# Reshaping an antibody against human PPT2

A helix-borne tryptophan, with its broad aromatic ring, stands out in one patch of human lysosomal thioesterase PPT2, the target of the antibody Fv examined here. Every structure and binding outcome below is computed rather than measured.

Target sequence: SYKPVIVVHGLFDSSYSFRHLLEYINETHPGTVVTVLDLFDGRESLRPLWEQVQGFREAVVPIMAKAPQGVHLICYSQGGLVCRALLSVMDDHNVDSFISLSSPQMGQYGDTDYLKWLFPTSMRSNLYRICYSPWGQEFSICNYWHDPHHDDLYLNASSFLALINGERDHPNATVWRKNFLRVGHLVLIGGPDDGVITPWQSSFFGFYDANETVLEMEEQLVYLRDSFGLKTLLARGAIVRCPMAGISHTAWHSNRTLYETCIEPWLS

Starting Fv: VH: QVQLVQSGAEVKKPGSSVKVSCKASGGTFSNYAISWVRQAPGQGLEYLGYIIPEYGTANYNEKFKGRVTITADKSTSTAYMELSSLRSEDTAVYYCARGRSWFDSTPYYMDVWGQGTMVTVSS VL: DVVMTQSPLSLPVTLGQPASISCRSSQSLVHSDGNTYLYWFQQRPGQSPRRLIYKVSNRDSGVPDRFSGSGSGTDFTLKISRVEAEDVGVYYCMQGTYWPPTFGQGTKLEIK

Modelled complex:
Amino acid sequence: SYKPVIVVHGLFDSSYSFRHLLEYINETHPGTVVTVLDLFDGRESLRPLWEQVQGFREAVVPIMAKAPQGVHLICYSQGGLVCRALLSVMDDHNVDSFISLSSPQMGQYGDTDYLKWLFPTSMRSNLYRICYSPWGQEFSICNYWHDPHHDDLYLNASSFLALINGERDHPNATVWRKNFLRVGHLVLIGGPDDGVITPWQSSFFGFYDANETVLEMEEQLVYLRDSFGLKTLLARGAIVRCPMAGISHTAWHSNRTLYETCIEPWLS
Amino acid sequence: QVQLVQSGAEVKKPGSSVKVSCKASGGTFSNYAISWVRQAPGQGLEYLGYIIPEYGTANYNEKFKGRVTITADKSTSTAYMELSSLRSEDTAVYYCARGRSWFDSTPYYMDVWGQGTMVTVSS
Amino acid sequence: DVVMTQSPLSLPVTLGQPASISCRSSQSLVHSDGNTYLYWFQQRPGQSPRRLIYKVSNRDSGVPDRFSGSGSGTDFTLKISRVEAEDVGVYYCMQGTYWPPTFGQGTKLEIK
């Protein structure tokens, strides 16, 4: 039989968004127990990411306990950051495949309609003034806002992303790295036509330098220093990169070709 | 139908404070930001600030910072604007207006307005 | 603050004739998301403002099709193709791209 699958949704999202993904899994892996976690829906997805991590942790513990053979995670958009933090803070997780579906893993530097709900201020070049404050860090979007032109402010103010990336010292960093490395596979999915994740290469641990030139995963300091285990995972053959063009941000979980190519092979 | 109903006219002395209420009905209060705008007699419109009731976060036009406080009570679907240290030039009609929502974040939006509250400051 | 300048400030118009109101901003109103957040409001005598146009050219529900908005960057226009008696009032443009939102001075439309 197939390992259970746990699905974690993104910003302003809900469990209904995954109905097509559930159909695809049922067709190719009949009998698979799939749980789409119904927490922090809609506006609640703006709560601090550490709060979300704690809530999702409480929800996944009983599911993992009932499946000693392991589970898979499929985590969409902002949910991919929640899931990566989960894998770091849980010393008892049994995740085989961590499937990151168009997630801003190295951060976000782009305006979107949902940012305007909180911050109607124009120009992405100014959001650092809000996000890199204690007040701004109370919102999930700011927890992974990454302004390449104010990296020192990011490193000092980020309450989430800089910590889980090992870009700022934390007493638990060694334990978090050890926990994350217990994952069987890290499957990275995204593409150039996403339209929301900026740069889209953030889904593959790429990001802008100070000139807004995209540096790939292997050029990032967090990779080179192996801060949270990316270099170790790659050397182990555990990282799968599955880019696909032509898919918009809201279509990743409803595209059959994407599912068959990038997700299905990892749902053992 | 969303409606915004404001409290009644007020006459105040210089140096005192006024608190204007704005009660929303016919919709979900916590889905929207609420803006405050004023208009002195025979004058144009001037933006005071907004609140996002769901989070209790407010932002104020710097011209009024220190004198204006905008709050909301989700349980009664009511937003409040309080202006302190009143001066004669604060005599104006004060309006609340429905702003952006979490599902349509068009900045400021202001598609629904309250009826206005006349505040007169005289000695 | 972004300064919004309307012209004319007073606009007497003969019934049935077209009217045109100009609004100019002190800087481009193109938001970093590519949209332009320029609004037009109508305030009839003794009433609250009413939104007519949002995002430069989008008519609000219930606004007659004789009203149209146009423009880009820093220069915007509200046109009334055929003025009716009910159109008497003051018209304001407002920008919502930059904090704080700011209004033009208003254009008083009157029937000759």

The prefixes H: and L: mark the antibody's heavy and light chains, and target residues have no prefix. Numbering is sequential along each chain. Each mutant is built on, and compared with, the template, meaning the best design so far. The first template is the starting Fv, which cannot be placed reliably on PPT2.

## H:N59H + H:R100S

With H:N59H in CDR-H2 and H:R100S in CDR-H3, the mutant ranks as poorly as the template. Neither design docks convincingly, so there are no contacts to compare, and the template stands.

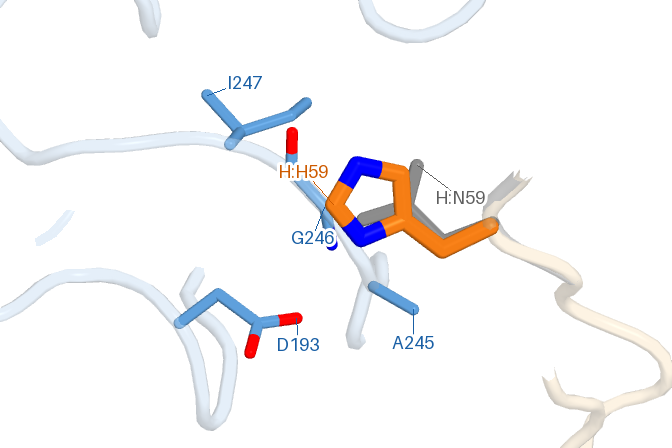
H:N59H near D193, A245, G246 and I247, with the old binder overlaid on the new pose, the old side chain gray, the new one orange and target residues blue. The close-ups each come from a single predicted structure, whose polar contacts are dashed; the description keeps to bonds found in a majority of the models.

## H:R100S + H:S101K

Pairing H:R100S with H:S101K sends computed binding sharply up, and this mutant becomes the template. The positive charge moves one step along CDR-H3, yet neither new residue contacts PPT2 consistently. Their contacts therefore leave the gain unexplained.

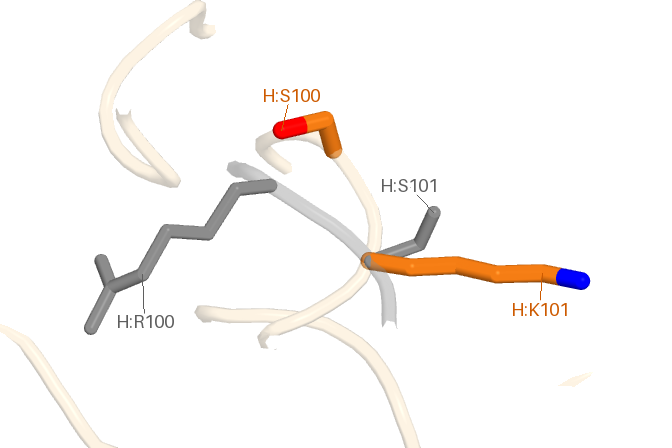
H:R100S + H:S101K, with the old binder overlaid on the new pose and no target residue close enough to draw.

## H:K101R + L:Y98R

The combination H:K101R + L:Y98R ranks about the same and is not kept. Unlike the lysine, H:R101 forms a salt bridge with E216, while CDR-L3 position L:98 only grazes D193 before and after. H:Y55 gains a hydrogen bond to R241 and H:F103 meets G206, so added contacts need not mean a better design.

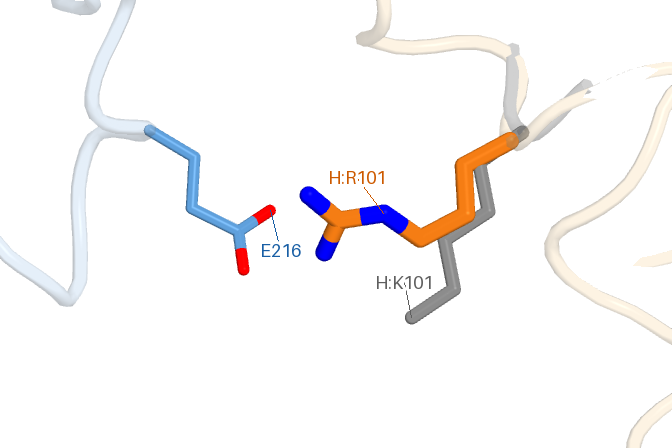
H:K101R beside E216.

## H:D104G

H:D104G is predicted to be helpful and joins the template. The CDR-H3 aspartate only brushes W200 and Q201, whereas glycine hydrogen-bonds to Q201 through its backbone. H:K101 gains a salt bridge to E216 and H:T57 settles against M244 and T261, although H:F103 loses Q201 and E216. Glycine's flexibility and lack of a side chain may let the loop seat more comfortably.

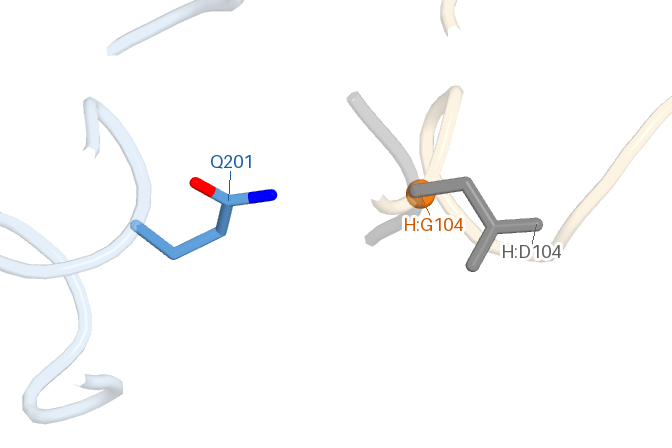
H:D104G beside Q201.

## H:G104D + L:P101L

Under H:G104D + L:P101L, the modelled interface deteriorates badly, and the pair is dropped. The returning aspartate loses glycine's bond to Q201, the H:K101 salt bridge breaks, and H:F103 trades P192 and A245 for E216. Position L:101 has no lasting target contact either way. The reversal probably contributes, but removing a CDR-L3 proline could also alter loop shape.

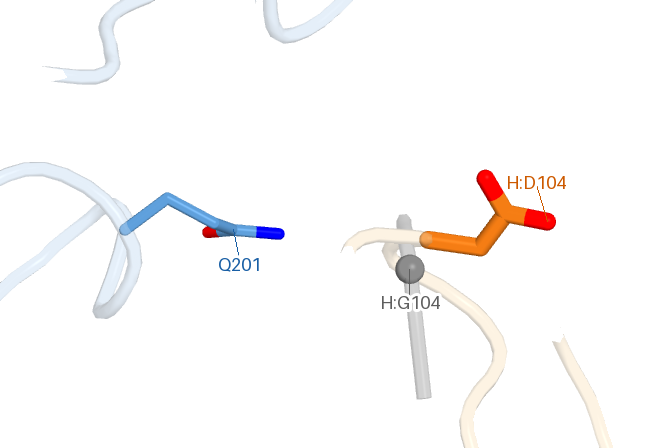
H:G104D beside Q201.

## H:N59H + H:F103V + L:W99T

The calculation strongly disfavors H:N59H + H:F103V + L:W99T, so the template stays. In the template, H:N59 hydrogen-bonds to the A245 backbone, H:F103 rests on P192 and A245, and L:W99 covers D193, A245 and G246. The mutant has no dependable placement. Shrinking both aromatic side chains plausibly removes needed packing, though no single substitution can be blamed.

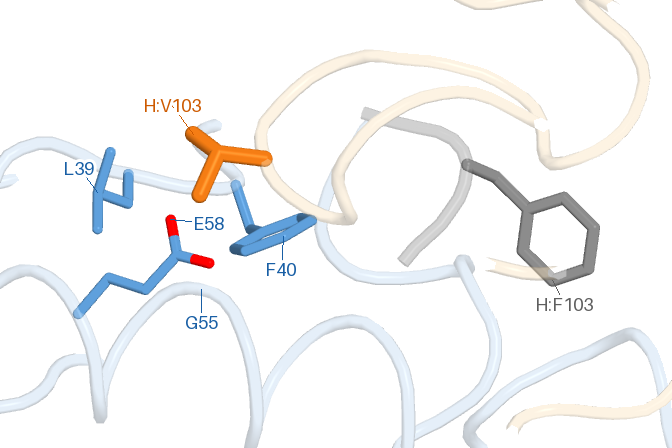
H:F103V with L39, F40, G55 and E58, the old binder overlaid on the new pose.

## H:N59H + H:G104D

H:N59H + H:G104D ranks worse and is set aside. Histidine keeps the bond to the A245 backbone and adds packing against M244 and G246, but aspartate again forfeits glycine's bond to Q201. The pose shifts: H:F103 engages Q201 and V214, while H:T57 loses its packing against P243 and M244, and H:K101 its salt bridge. The aspartate may be enough to explain the decline.

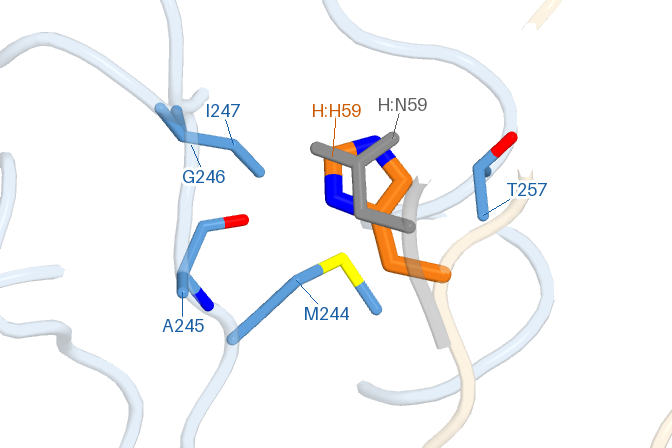
H:N59H among M244, A245, G246, I247 and T257.

## H:Y55G

With H:Y55G alone, computed binding falls steeply, and the tyrosine is retained. Its CDR-H2 ring lies against R241 and P243, and without it the Fv cannot be positioned with confidence. Aromatic rings pair well with arginine and proline, so this one likely serves as an anchor.

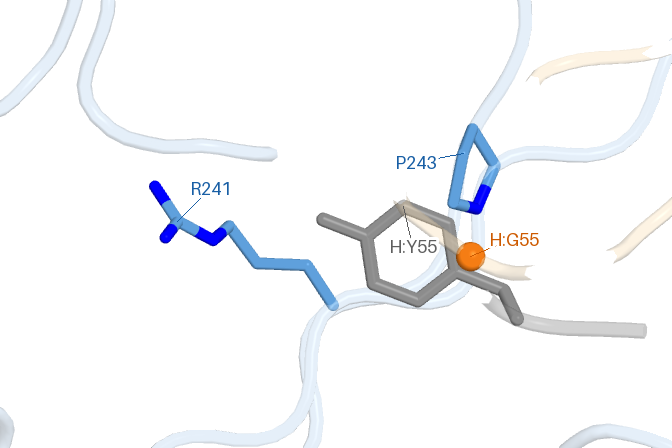
H:Y55G beside R241 and P243.

## H:N31S + H:G104D

The mutant H:N31S + H:G104D ranks far worse and is discarded. Neither residue at CDR-H1 position H:31 engages PPT2 steadily. Glycine's bond to Q201 and the H:K101 salt bridge vanish again, H:T57 leaves M244, and H:F103 swaps P192 for Q201 and V214. The pattern points toward the aspartate, without explaining why this loss is so large.

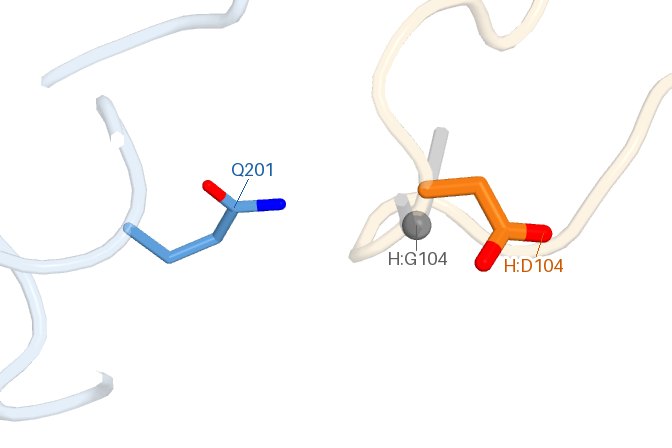
H:G104D next to Q201.

## H:A33Y + H:G104E + L:H31R

The modelled interface improves with H:A33Y + H:G104E + L:H31R, and all three enter the template. In CDR-H1, H:Y33 reaches A245, where alanine has no stable contact. In CDR-L1, L:R31 preserves histidine's hydrogen bond to the P192 backbone and adds a salt bridge to D193.

H:E104 merely skims Q201, and H:F103 takes over the backbone bond to it. H:F103 also moves from P192 to E216, and H:T106 meets P192. The H:K101 salt bridge and the packing of H:T57 against P243 are lost. Charge pairing with D193 is an attractive explanation for the gain, but the three effects are not separated.

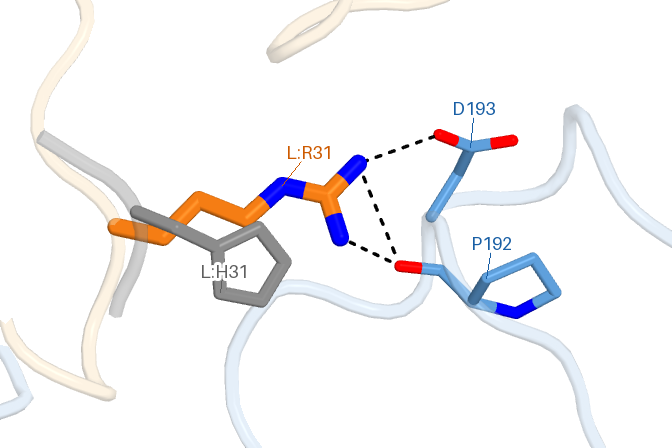
L:H31R beside P192 and D193.

## H:N31T + H:E104D

H:N31T + H:E104D is predicted to be harmless but brings no clear gain, so the template holds. Position H:31 stays disengaged, the shorter acid brushes W200 as well as Q201, and L:S32 adds packing against T198. Neither acid at H:104 makes a firm contact, which may be why they seem interchangeable.

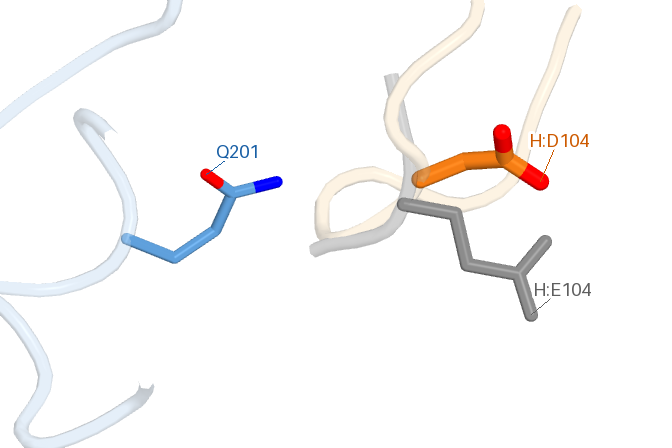
H:E104D beside Q201.

## H:Y33V

Computed binding hardly moves with H:Y33V, which is not adopted. Valine gives up the ring's contact with A245, and H:T106 and H:P107 lose P192 and A245 respectively. In return, H:T57 leans on P243, H:N59 bonds to the G246 backbone, and L:S32 nestles against T198. The tyrosine appears dispensable, perhaps because other residues compensate.

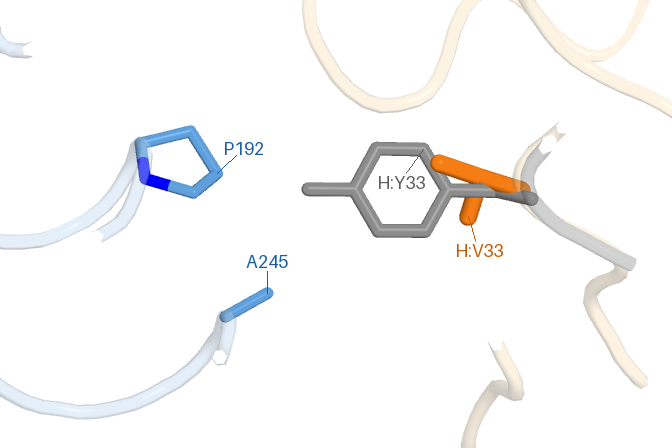
H:Y33V near P192 and A245.

## H:E104D + L:S32Y + L:D33T

H:E104D + L:S32Y + L:D33T is predicted to be harmful and is left behind. In the template, L:S32 sits against G110, hydrogen-bonds to T198 and pairs backbone to backbone with D111. Tyrosine spreads across G110, D111, G195, V196 and T198, hydrogen-bonding to the last three, but loses that backbone pairing. L:T33 only grazes T198, giving up the backbone bond that L:D33 makes to R124.

Elsewhere, H:N59 picks up M244 and H:104 remains marginal. The CDR-L1 pair is the likelier cause, suggesting that broader contact does not make up for lost backbone bonds here.

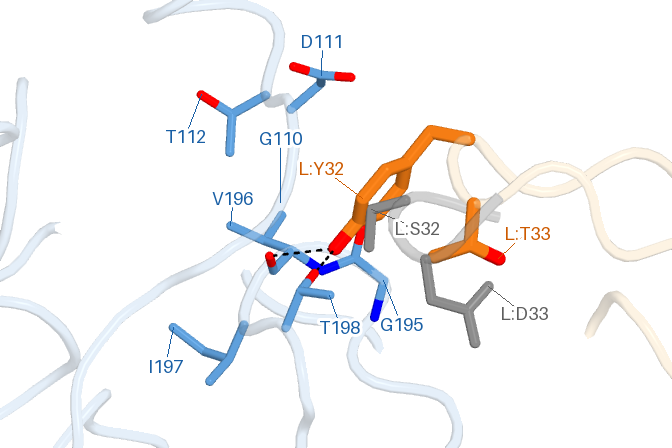
L:S32Y + L:D33T among G110, D111, T112, G195, V196, I197 and T198.

## H:E104D + L:N35D

The calculation is roughly indifferent to H:E104D + L:N35D, and the template is unchanged. Aspartate touches W200 and Q201 lightly, much as glutamate does Q201, while CDR-L1 position L:35 has no persistent partner on PPT2 in either form.

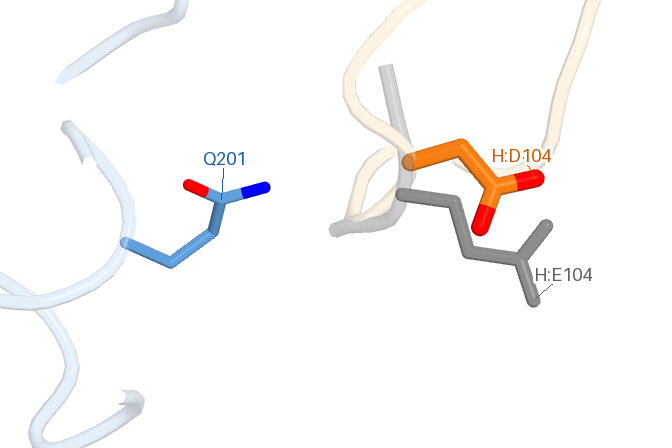
H:E104D next to Q201.

## L:N35D

On its own, L:N35D ranks about level with the template and is not carried forward. Neither the amide nor the acid holds a target contact, so the added charge presumably has little to act on.

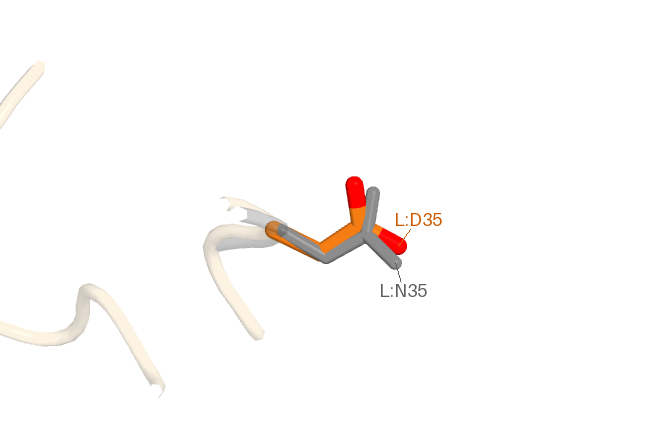
L:N35D, with no target residue close enough to draw.

## The resulting design

The best design carries H:A33Y + H:R100S + H:S101K + H:D104E + L:H31R. It ranks far better than the starting Fv, and its interface is predicted with confidence.

Final Fv: VH: QVQLVQSGAEVKKPGSSVKVSCKASGGTFSNYYISWVRQAPGQGLEYLGYIIPEYGTANYNEKFKGRVTITADKSTSTAYMELSSLRSEDTAVYYCARGSKWFESTPYYMDVWGQGTMVTVSS VL: DVVMTQSPLSLPVTLGQPASISCRSSQSLVRSDGNTYLYWFQQRPGQSPRRLIYKVSNRDSGVPDRFSGSGSGTDFTLKISRVEAEDVGVYYCMQGTYWPPTFGQGTKLEIK

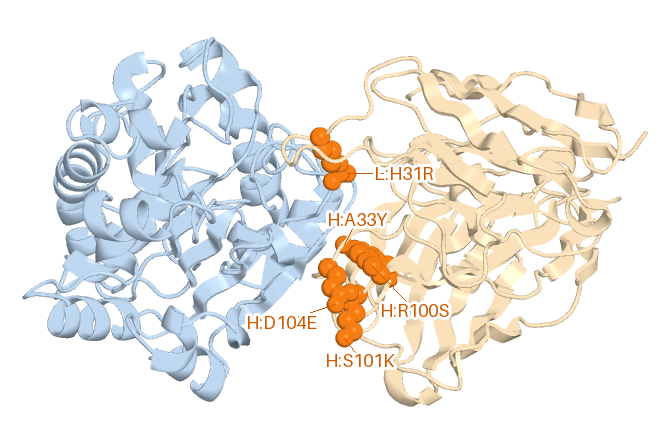
The whole final complex, with PPT2 pale blue, the Fv pale orange and side chains that differ from the start as orange spheres.

## What PPT2 wants from a binder

The predictions favor aromatic and nonpolar cover over the stretch from R241 to G246. H:Y55, against R241 and P243, has the most direct support. H:W102 spans those residues along with F204 and the helical tryptophan W200, while H:I52 meets P243 and L:W99 meets G246. Polar groups on H:Y50, H:T57 and H:N59 hydrogen-bond to the backbone of the same stretch.

Around D193, the favored design offers a positive charge at L:31 and a hydrogen bond from H:Y108. It keeps a small serine at L:32 and aspartate at L:33, whose backbones bond to D111 and R124. In CDR-H3 it pairs H:S100 with H:K101 and presents backbone to Q201. Glycine outranks aspartate at H:104 in the isolated comparison, although either acid is accommodated in the later template.

The predictions argue against removing the H:Y55 ring, shrinking H:F103 and L:W99 alongside H:N59H, or trading the backbone bonds of CDR-L1 for bulk.